Engineer: The target is YALI0E00572p from Yarrowia, possibly just one domain of it, and the binder is a 93-residue minibinder.

Target: MLRIRPVLRQTTLLRHMSSSNTPITDAINSRVKQEFTPVFFKVNNDSHKHAHHAAMRGSDNTIESHFRLTIVSDKFEGKSAPIRHRMVYKLFEEEMAQPNGLHALSLTTKTPKEWEALEKK

Starting binder: DDDDDDDDDERRERFLEELLAALDRFSARARARRAAGDDDFDALEEEFLAEARELLRRHGLDEDDEEADNHFQQMAYLIVKGYDAEHILAPFL

Backbone model:
Amino acid sequence: MLRIRPVLRQTTLLRHMSSSNTPITDAINSRVKQEFTPVFFKVNNDSHKHAHHAAMRGSDNTIESHFRLTIVSDKFEGKSAPIRHRMVYKLFEEEMAQPNGLHALSLTTKTPKEWEALEKK
Amino acid sequence: DDDDDDDDDERRERFLEELLAALDRFSARARARRAAGDDDFDALEEEFLAEARELLRRHGLDEDDEEADNHFQQMAYLIVKGYDAEHILAPFL
């Protein structure tokens, strides 16, 4: 018996989320800036490195599936790395859960003090 | 020399099988806590992350691999939120 009960509410919203060619990248930039007010923020799209790998077979998302983010924010003060990463994952839970969505989200999360110490090396 | 590639594939496959089993155990424990009204999963998540690192070590893989660690944290988050372990791991198979 084939599964035939679609969930339309989320799919419809996603189709109208953005008309840009990079809707996931745009969401990353807007949501991270809004939530963390970072003093430094860098987005690296690594999707091209993984498009050849069979893991993306049958996927419509070969251009926005793998990202590495560097986020420097005071909001990370006093929090362990796992907690910091969970704060970021919460912003993208729906995108991470979709089979053709945000497959990998790699994070470097630092406070400005931690970041400044790395830059002086 | 030709056997080195086959050994690496078998090692990776066995690692992924054990990782799926670990995710399934984590998922079952998270469901039990949620059903009991518990909303604190931090200890379960840390146990899974430690187990995943131990699996890397046991299979001769780099336990200090930062990319793998980031993937484990992402997987753990989705498990806590109730997503299915096989669905989460499928892109790696």

What does the site look like?

Analyst: A target helix presents H85, R86, Y89, E93 and M96, beside a loop carrying H103 and a strand running through A104, L105 and S106. The binder meets this surface mainly with helix 3, flanked by helices 2 and 4. All structures and binding effects here are computed predictions, with no laboratory measurement behind them.

Engineer: Verdict on E67S/Y77G in the binder?

Analyst: Strongly detrimental, as predicted. Both sit in helix 3. E67 only grazes target H50, but Y77 lies against target R86, Y89, E93 and M96 and hydrogen-bonds to E93. The variant cannot be placed reliably, so its contacts are unknown. Glycine removes the ring and tends to weaken helices, making it the likelier cause, though neither substitution is tried alone. The starting design remains the incumbent, our best so far.

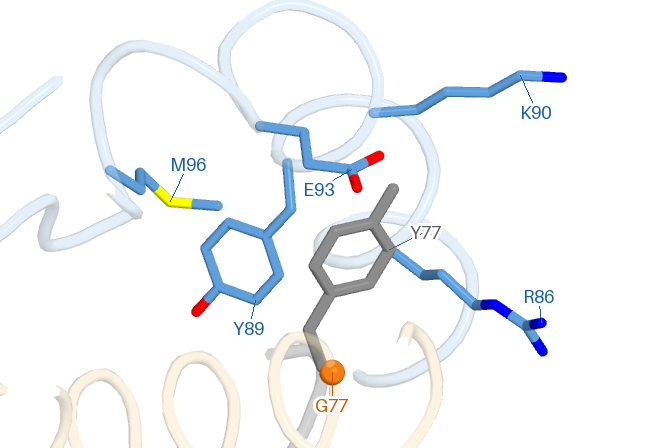
Y77G laid onto the earlier pose near target R86, Y89, K90, E93 and M96, with the old side chain gray, the new orange and target residues blue. In every panel, a dashed line is a polar contact in that particular model; the description keeps to bonds found in a majority of the models.

Engineer: How would you characterise the impact of L78A/Y83T on the bound state?

Analyst: The modelled bound state is greatly destabilised. Binder L78, in helix 3, rests on target M96, while Y83, in the following loop, contacts target A97 and hydrogen-bonds to E93. Again no trustworthy pose emerges. Shrinking both side chains plausibly uncovers this end of the target helix. Neither is kept.

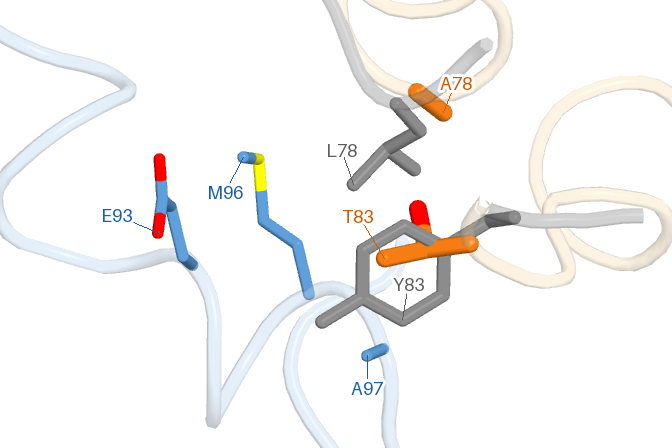
L78A and Y83T near target E93, M96 and A97.

Engineer: If we introduced K81Q/P91L, should we expect the binder to improve?

Analyst: Yes, improvement is expected, and this becomes the incumbent. In helix 3, glutamine 81 has less contact with target E93 than lysine had. In helix 4, leucine 91 meets target H103 just as proline did. Binder N70 and F92 gain contacts with target L107 and A104, while Q74 and Y77 lose M96. Replacing proline may steady the helix, but the credit cannot be divided.

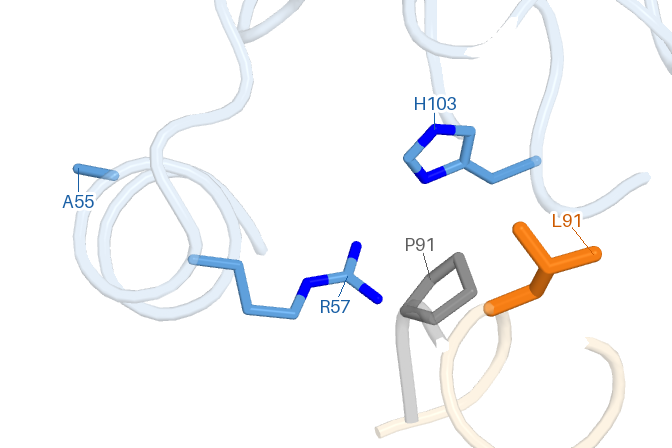
P91L near target A55, R57 and H103.

Engineer: Might the Y77F/Y83H variant be expected to bind more poorly?

Analyst: No; it is predicted to bind better, and both carry forward. Binder F77 gives up tyrosine's hydrogen bond to target E93, keeps Y89 and K90, and adds packing against E93 and M96. Loop residue H83 settles against target A97, which tyrosine only skimmed in the incumbent. Binder Q74 and L78 also reach M96. I infer that the ring at 77 matters more than its hydroxyl.

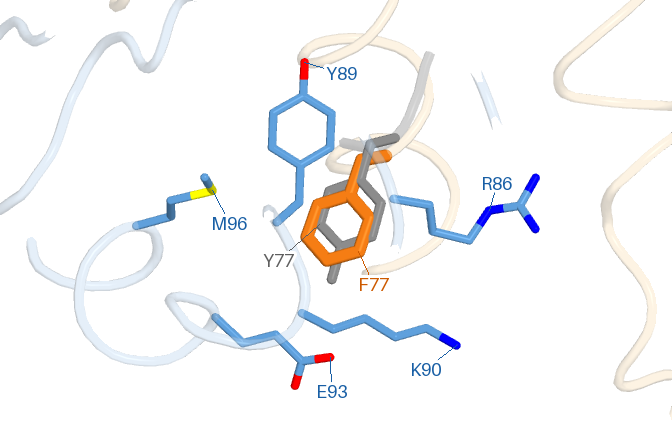
Y77F among target R86, Y89, K90, E93 and M96.

Engineer: Verdict on Q73E?

Analyst: Detrimental in the prediction, so it is dropped. This helix 3 position keeps its hydrogen bond to target H85, and its packing moves from H85 to Y89. Despite gains elsewhere, binder N70 loses its hydrogen bond to the backbone of target L107, and Q74 loses one to Y89. The cost may lie in those rearrangements more than in the charge itself.

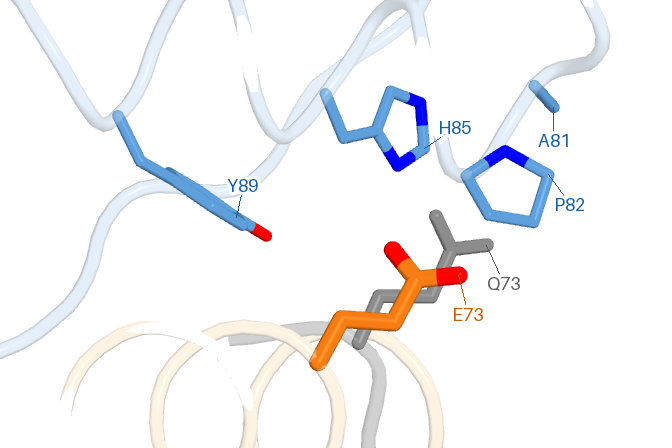
Q73E near target A81, P82, H85 and Y89.

Engineer: What does N70T do to the bound state?

Analyst: It is predicted to stabilise it, giving a new incumbent. Asparagine, in helix 3, touches target S106 and hydrogen-bonds to the L107 backbone. Threonine gives up that bond but lies against both L105 and S106. The pose shifts, with binder E67 bonding to target H66, H71 meeting H103 and Q73 meeting Y89. A compact, branched side chain seems to fit the strand better.

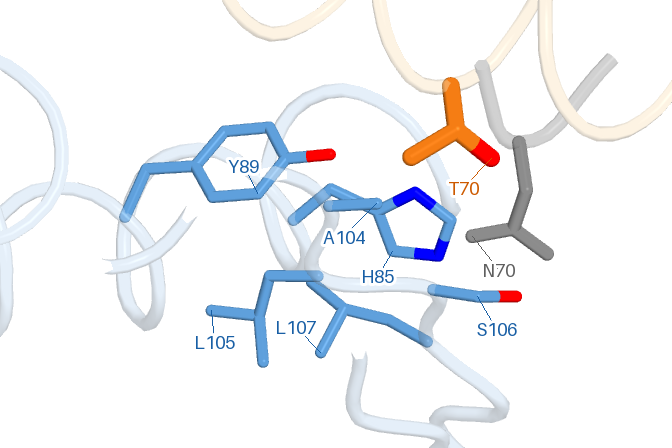
N70T near target H85, Y89, A104, L105, S106 and L107.

Engineer: With A22L/E45F, should we expect an improvement?

Analyst: Yes, a gain is expected, and both stay. Position 22, in helix 1, has no lasting target contact either way. In helix 2, F45 sacrifices glutamate's salt bridge to target R86 but lies against both R86 and P82. Binder E46 also reaches P82, and binder E66 pairs with target R68. Aromatic rings suit proline and arginine surfaces, although L22 could contribute through the binder's fold.

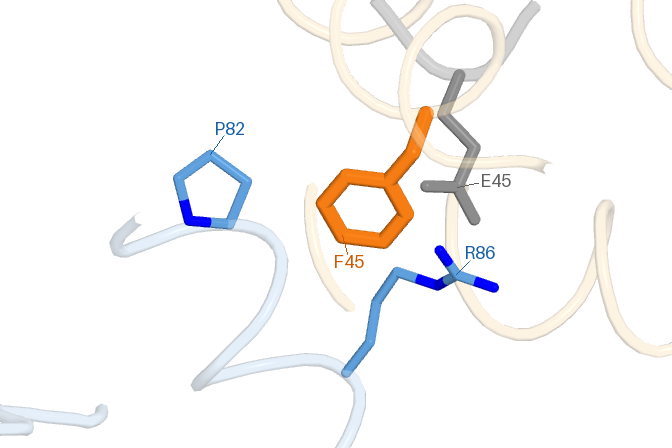
E45F beside target P82 and R86.

Engineer: Might Q74M/H87K bind more poorly?

Analyst: No; predicted binding is similar, and the incumbent stands. Binder Q74, in helix 3, hydrogen-bonds to the backbone of target H103 and L105. Methionine instead packs against them, retaining Y89, M96 and A104. In helix 4, K87 loses histidine's bond to the target A97 backbone. Extra nonpolar contact may offset the missing bonds.

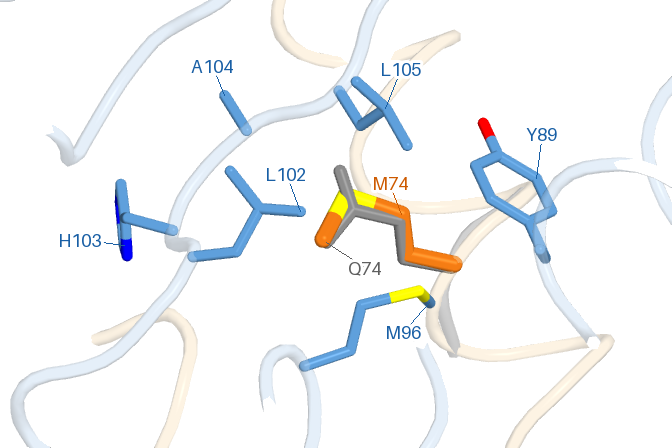
Q74M among target Y89, M96, L102, H103, A104 and L105.

Engineer: Verdict on E67K/L93H?

Analyst: Neutral by prediction, and not adopted. Binder position 67 only brushes target H50 with either charge, and the terminal residue 93 loses its faint contact with target R57. Both look peripheral. The salt bridge between binder E66 and target R68 disappears without evident net cost.

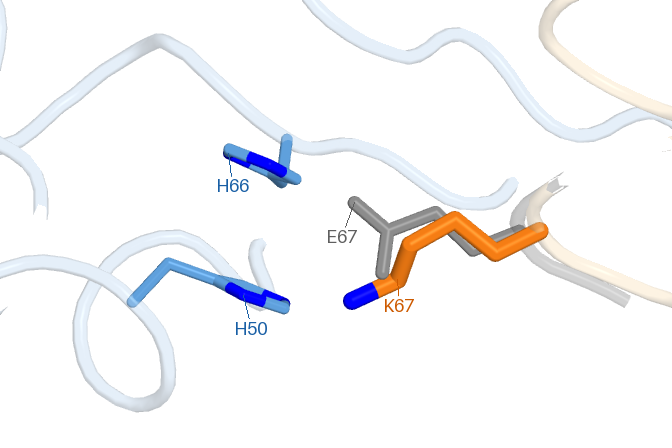
E67K near target H50 and H66.

Engineer: How would you characterise Q73E on the present incumbent?

Analyst: The modelled bound state is essentially unaltered, so glutamine stays. Binder Q73 bonds to target H85 and rests on Y89; glutamate bonds to and packs against both. Binder E67 gains a bond to target H66, while E66 loses R68. The earlier penalty apparently depends on context, but in neither setting does glutamate help.

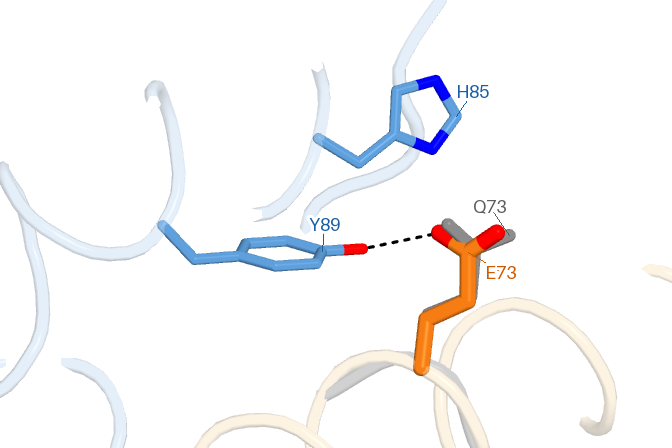
Q73E beside target H85 and Y89.

Engineer: If we introduced H71L/V80Q, should the binder improve?

Analyst: No, expect a decline; we keep the incumbent. Both are in helix 3. Leucine 71 retains packing against target H103 and A104 but cannot make histidine's hydrogen bond to H103. Position 80 hardly reaches target R86 either way. Binder E46, E66 and T70 also lose contacts. The missing bond is a plausible cause, though V80Q may share responsibility.

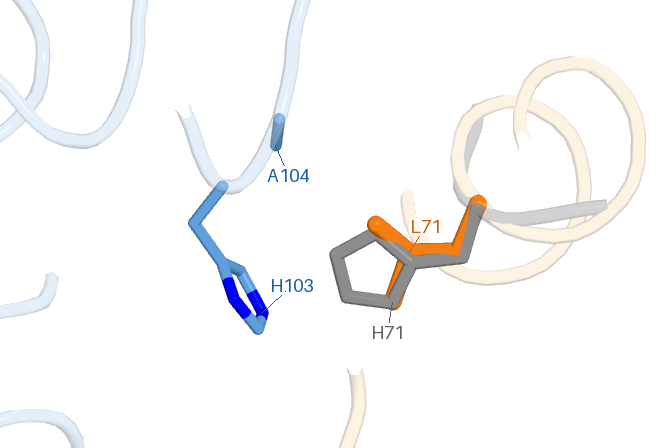
H71L beside target H103 and A104.

Engineer: Might L93F bind more poorly?

Analyst: No; computed binding is about the same, and leucine stays. The binder's terminal leucine skims target R57, whereas phenylalanine finds no consistent partner. A larger hydrophobic group presumably offers little without a surface to cover.

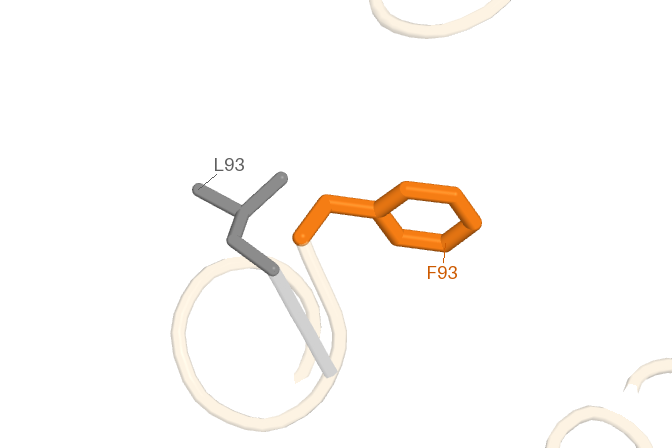
L93F, with no target residue close enough to be drawn.

Engineer: Verdict on H71G/Q73E?

Analyst: Predicted to be detrimental, and discarded. Binder G71 loses the hydrogen bond to target H103 and the packing against H103 and A104. E73 engages target H85 and Y89 as it did alone, when it was neutral on this incumbent. That points to H71G, through lost contacts or a looser helix.

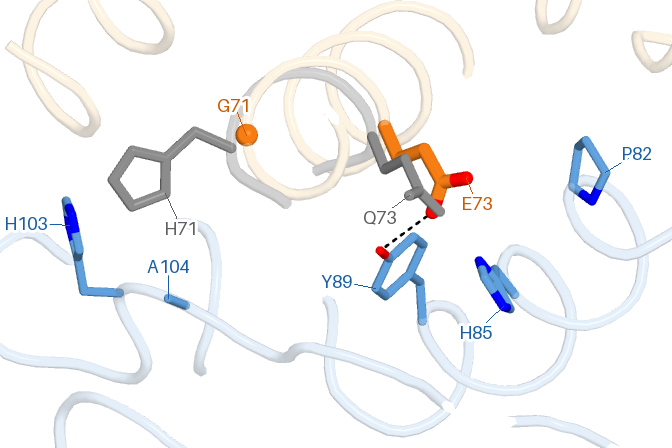
H71G and Q73E near target P82, H85, Y89, H103 and A104.

Engineer: How does E66L/L91P affect the bound state?

Analyst: It is severely destabilised in the prediction, so neither is kept. In helix 3, L66 loses the salt bridge to target R68. Binder L91 lies along target A97, Q98 and P99, with its backbone bonded to H103; proline merely grazes H103. The pose shifts, new salt bridges form, and binder F45 and E46 leave target P82. Since neutral variants also lose the R68 bridge, I suspect the proline more.

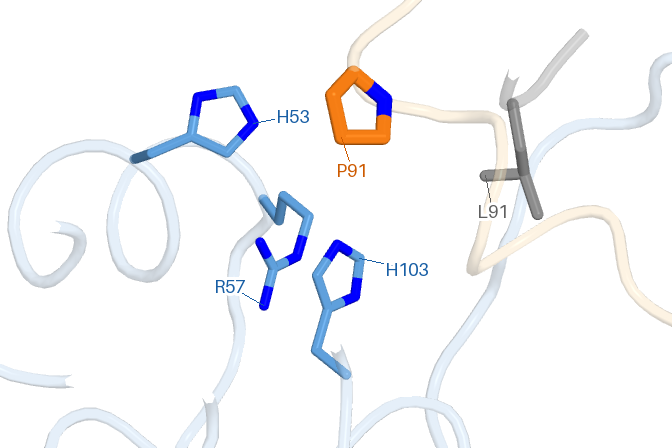
L91P, with the old binder laid onto the new pose, near target H53, R57 and H103.

Engineer: If we introduced F41K, should we expect improvement?

Analyst: Yes, improvement is expected, and it becomes the incumbent. In helix 2, phenylalanine scarcely reaches target R86, whereas lysine lies against it. Binder Q74 also gains a bond to the target L102 backbone. Both lysine and arginine are positive, so any direct benefit probably comes from lysine's flexible hydrocarbon stem; the contacts only partly explain the result.

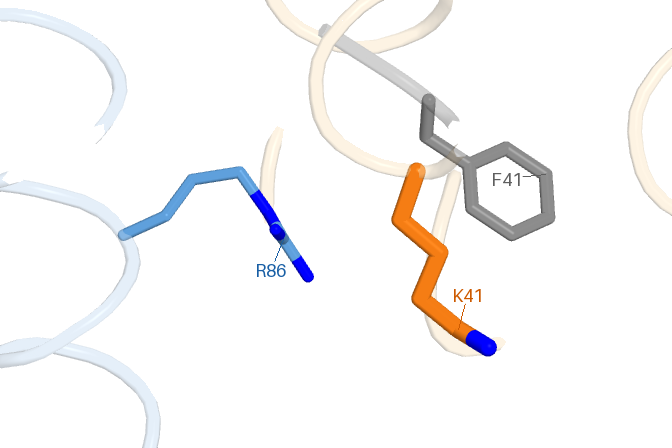
F41K beside target R86.

Engineer: Might Q81S bind more poorly?

Analyst: No; predicted binding is similar, and glutamine stays. Binder Q81 now touches and hydrogen-bonds to target E93, while the shorter serine hardly reaches it. That bond appears dispensable.

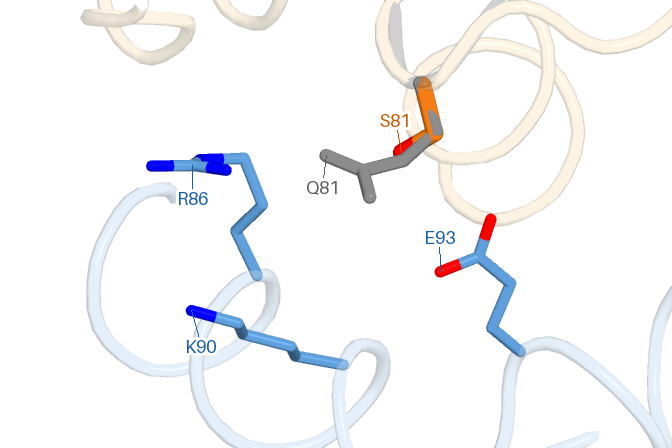
Q81S near target R86, K90 and E93.

Engineer: Which design is best overall?

Analyst: The incumbent carrying A22L/F41K/E45F/N70T/Y77F/K81Q/Y83H/P91L. It is predicted to bind far better than the start, with a confidently modelled interface.

Final binder: DDDDDDDDDERRERFLEELLALLDRFSARARARRAAGDDDKDALFEEFLAEARELLRRHGLDEDDEEADTHFQQMAFLIVQGHDAEHILALFL

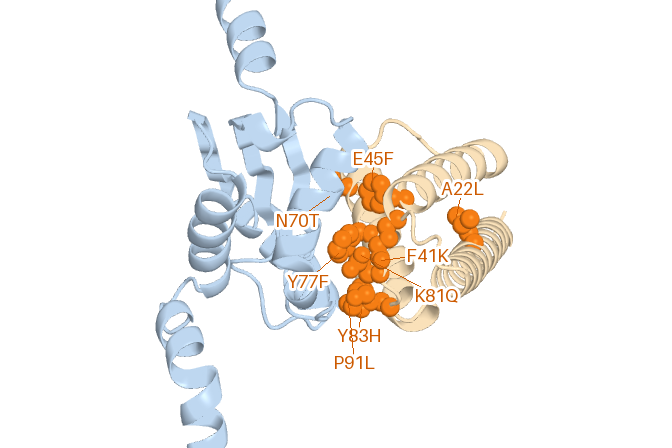
The final complex, with the target pale blue, the binder pale orange and side chains that differ from the start as orange spheres.

Engineer: So what does this target want from a binder?

Analyst: The predictions favor a core on binder helix 3: an aromatic ring at 77 across target Y89, E93 and M96, leucine at 78 against M96, and threonine at 70 on the strand. Around these, they favor histidine at 71 bonded to target H103, glutamine at 73 bonded to H85, and a long side chain at 74, where glutamine bonds to the target backbone and methionine appears tolerable.

On one flank, the favored design surrounds target P82 and R86 with binder K41, D42 and F45. On the other, it has histidine at 83 near target E93 and leucine at 91 against A97 and P99. Several of these preferences come from paired substitutions and remain tentative. Binder positions 67, 81 and 93 look permissive.

The predictions argue against glycine at 71 or 77, proline at 91, and shrinking 78 and 83 together. An extra hydrogen bond alone is no assurance of better predicted binding, and several improvements give one up while gaining packing.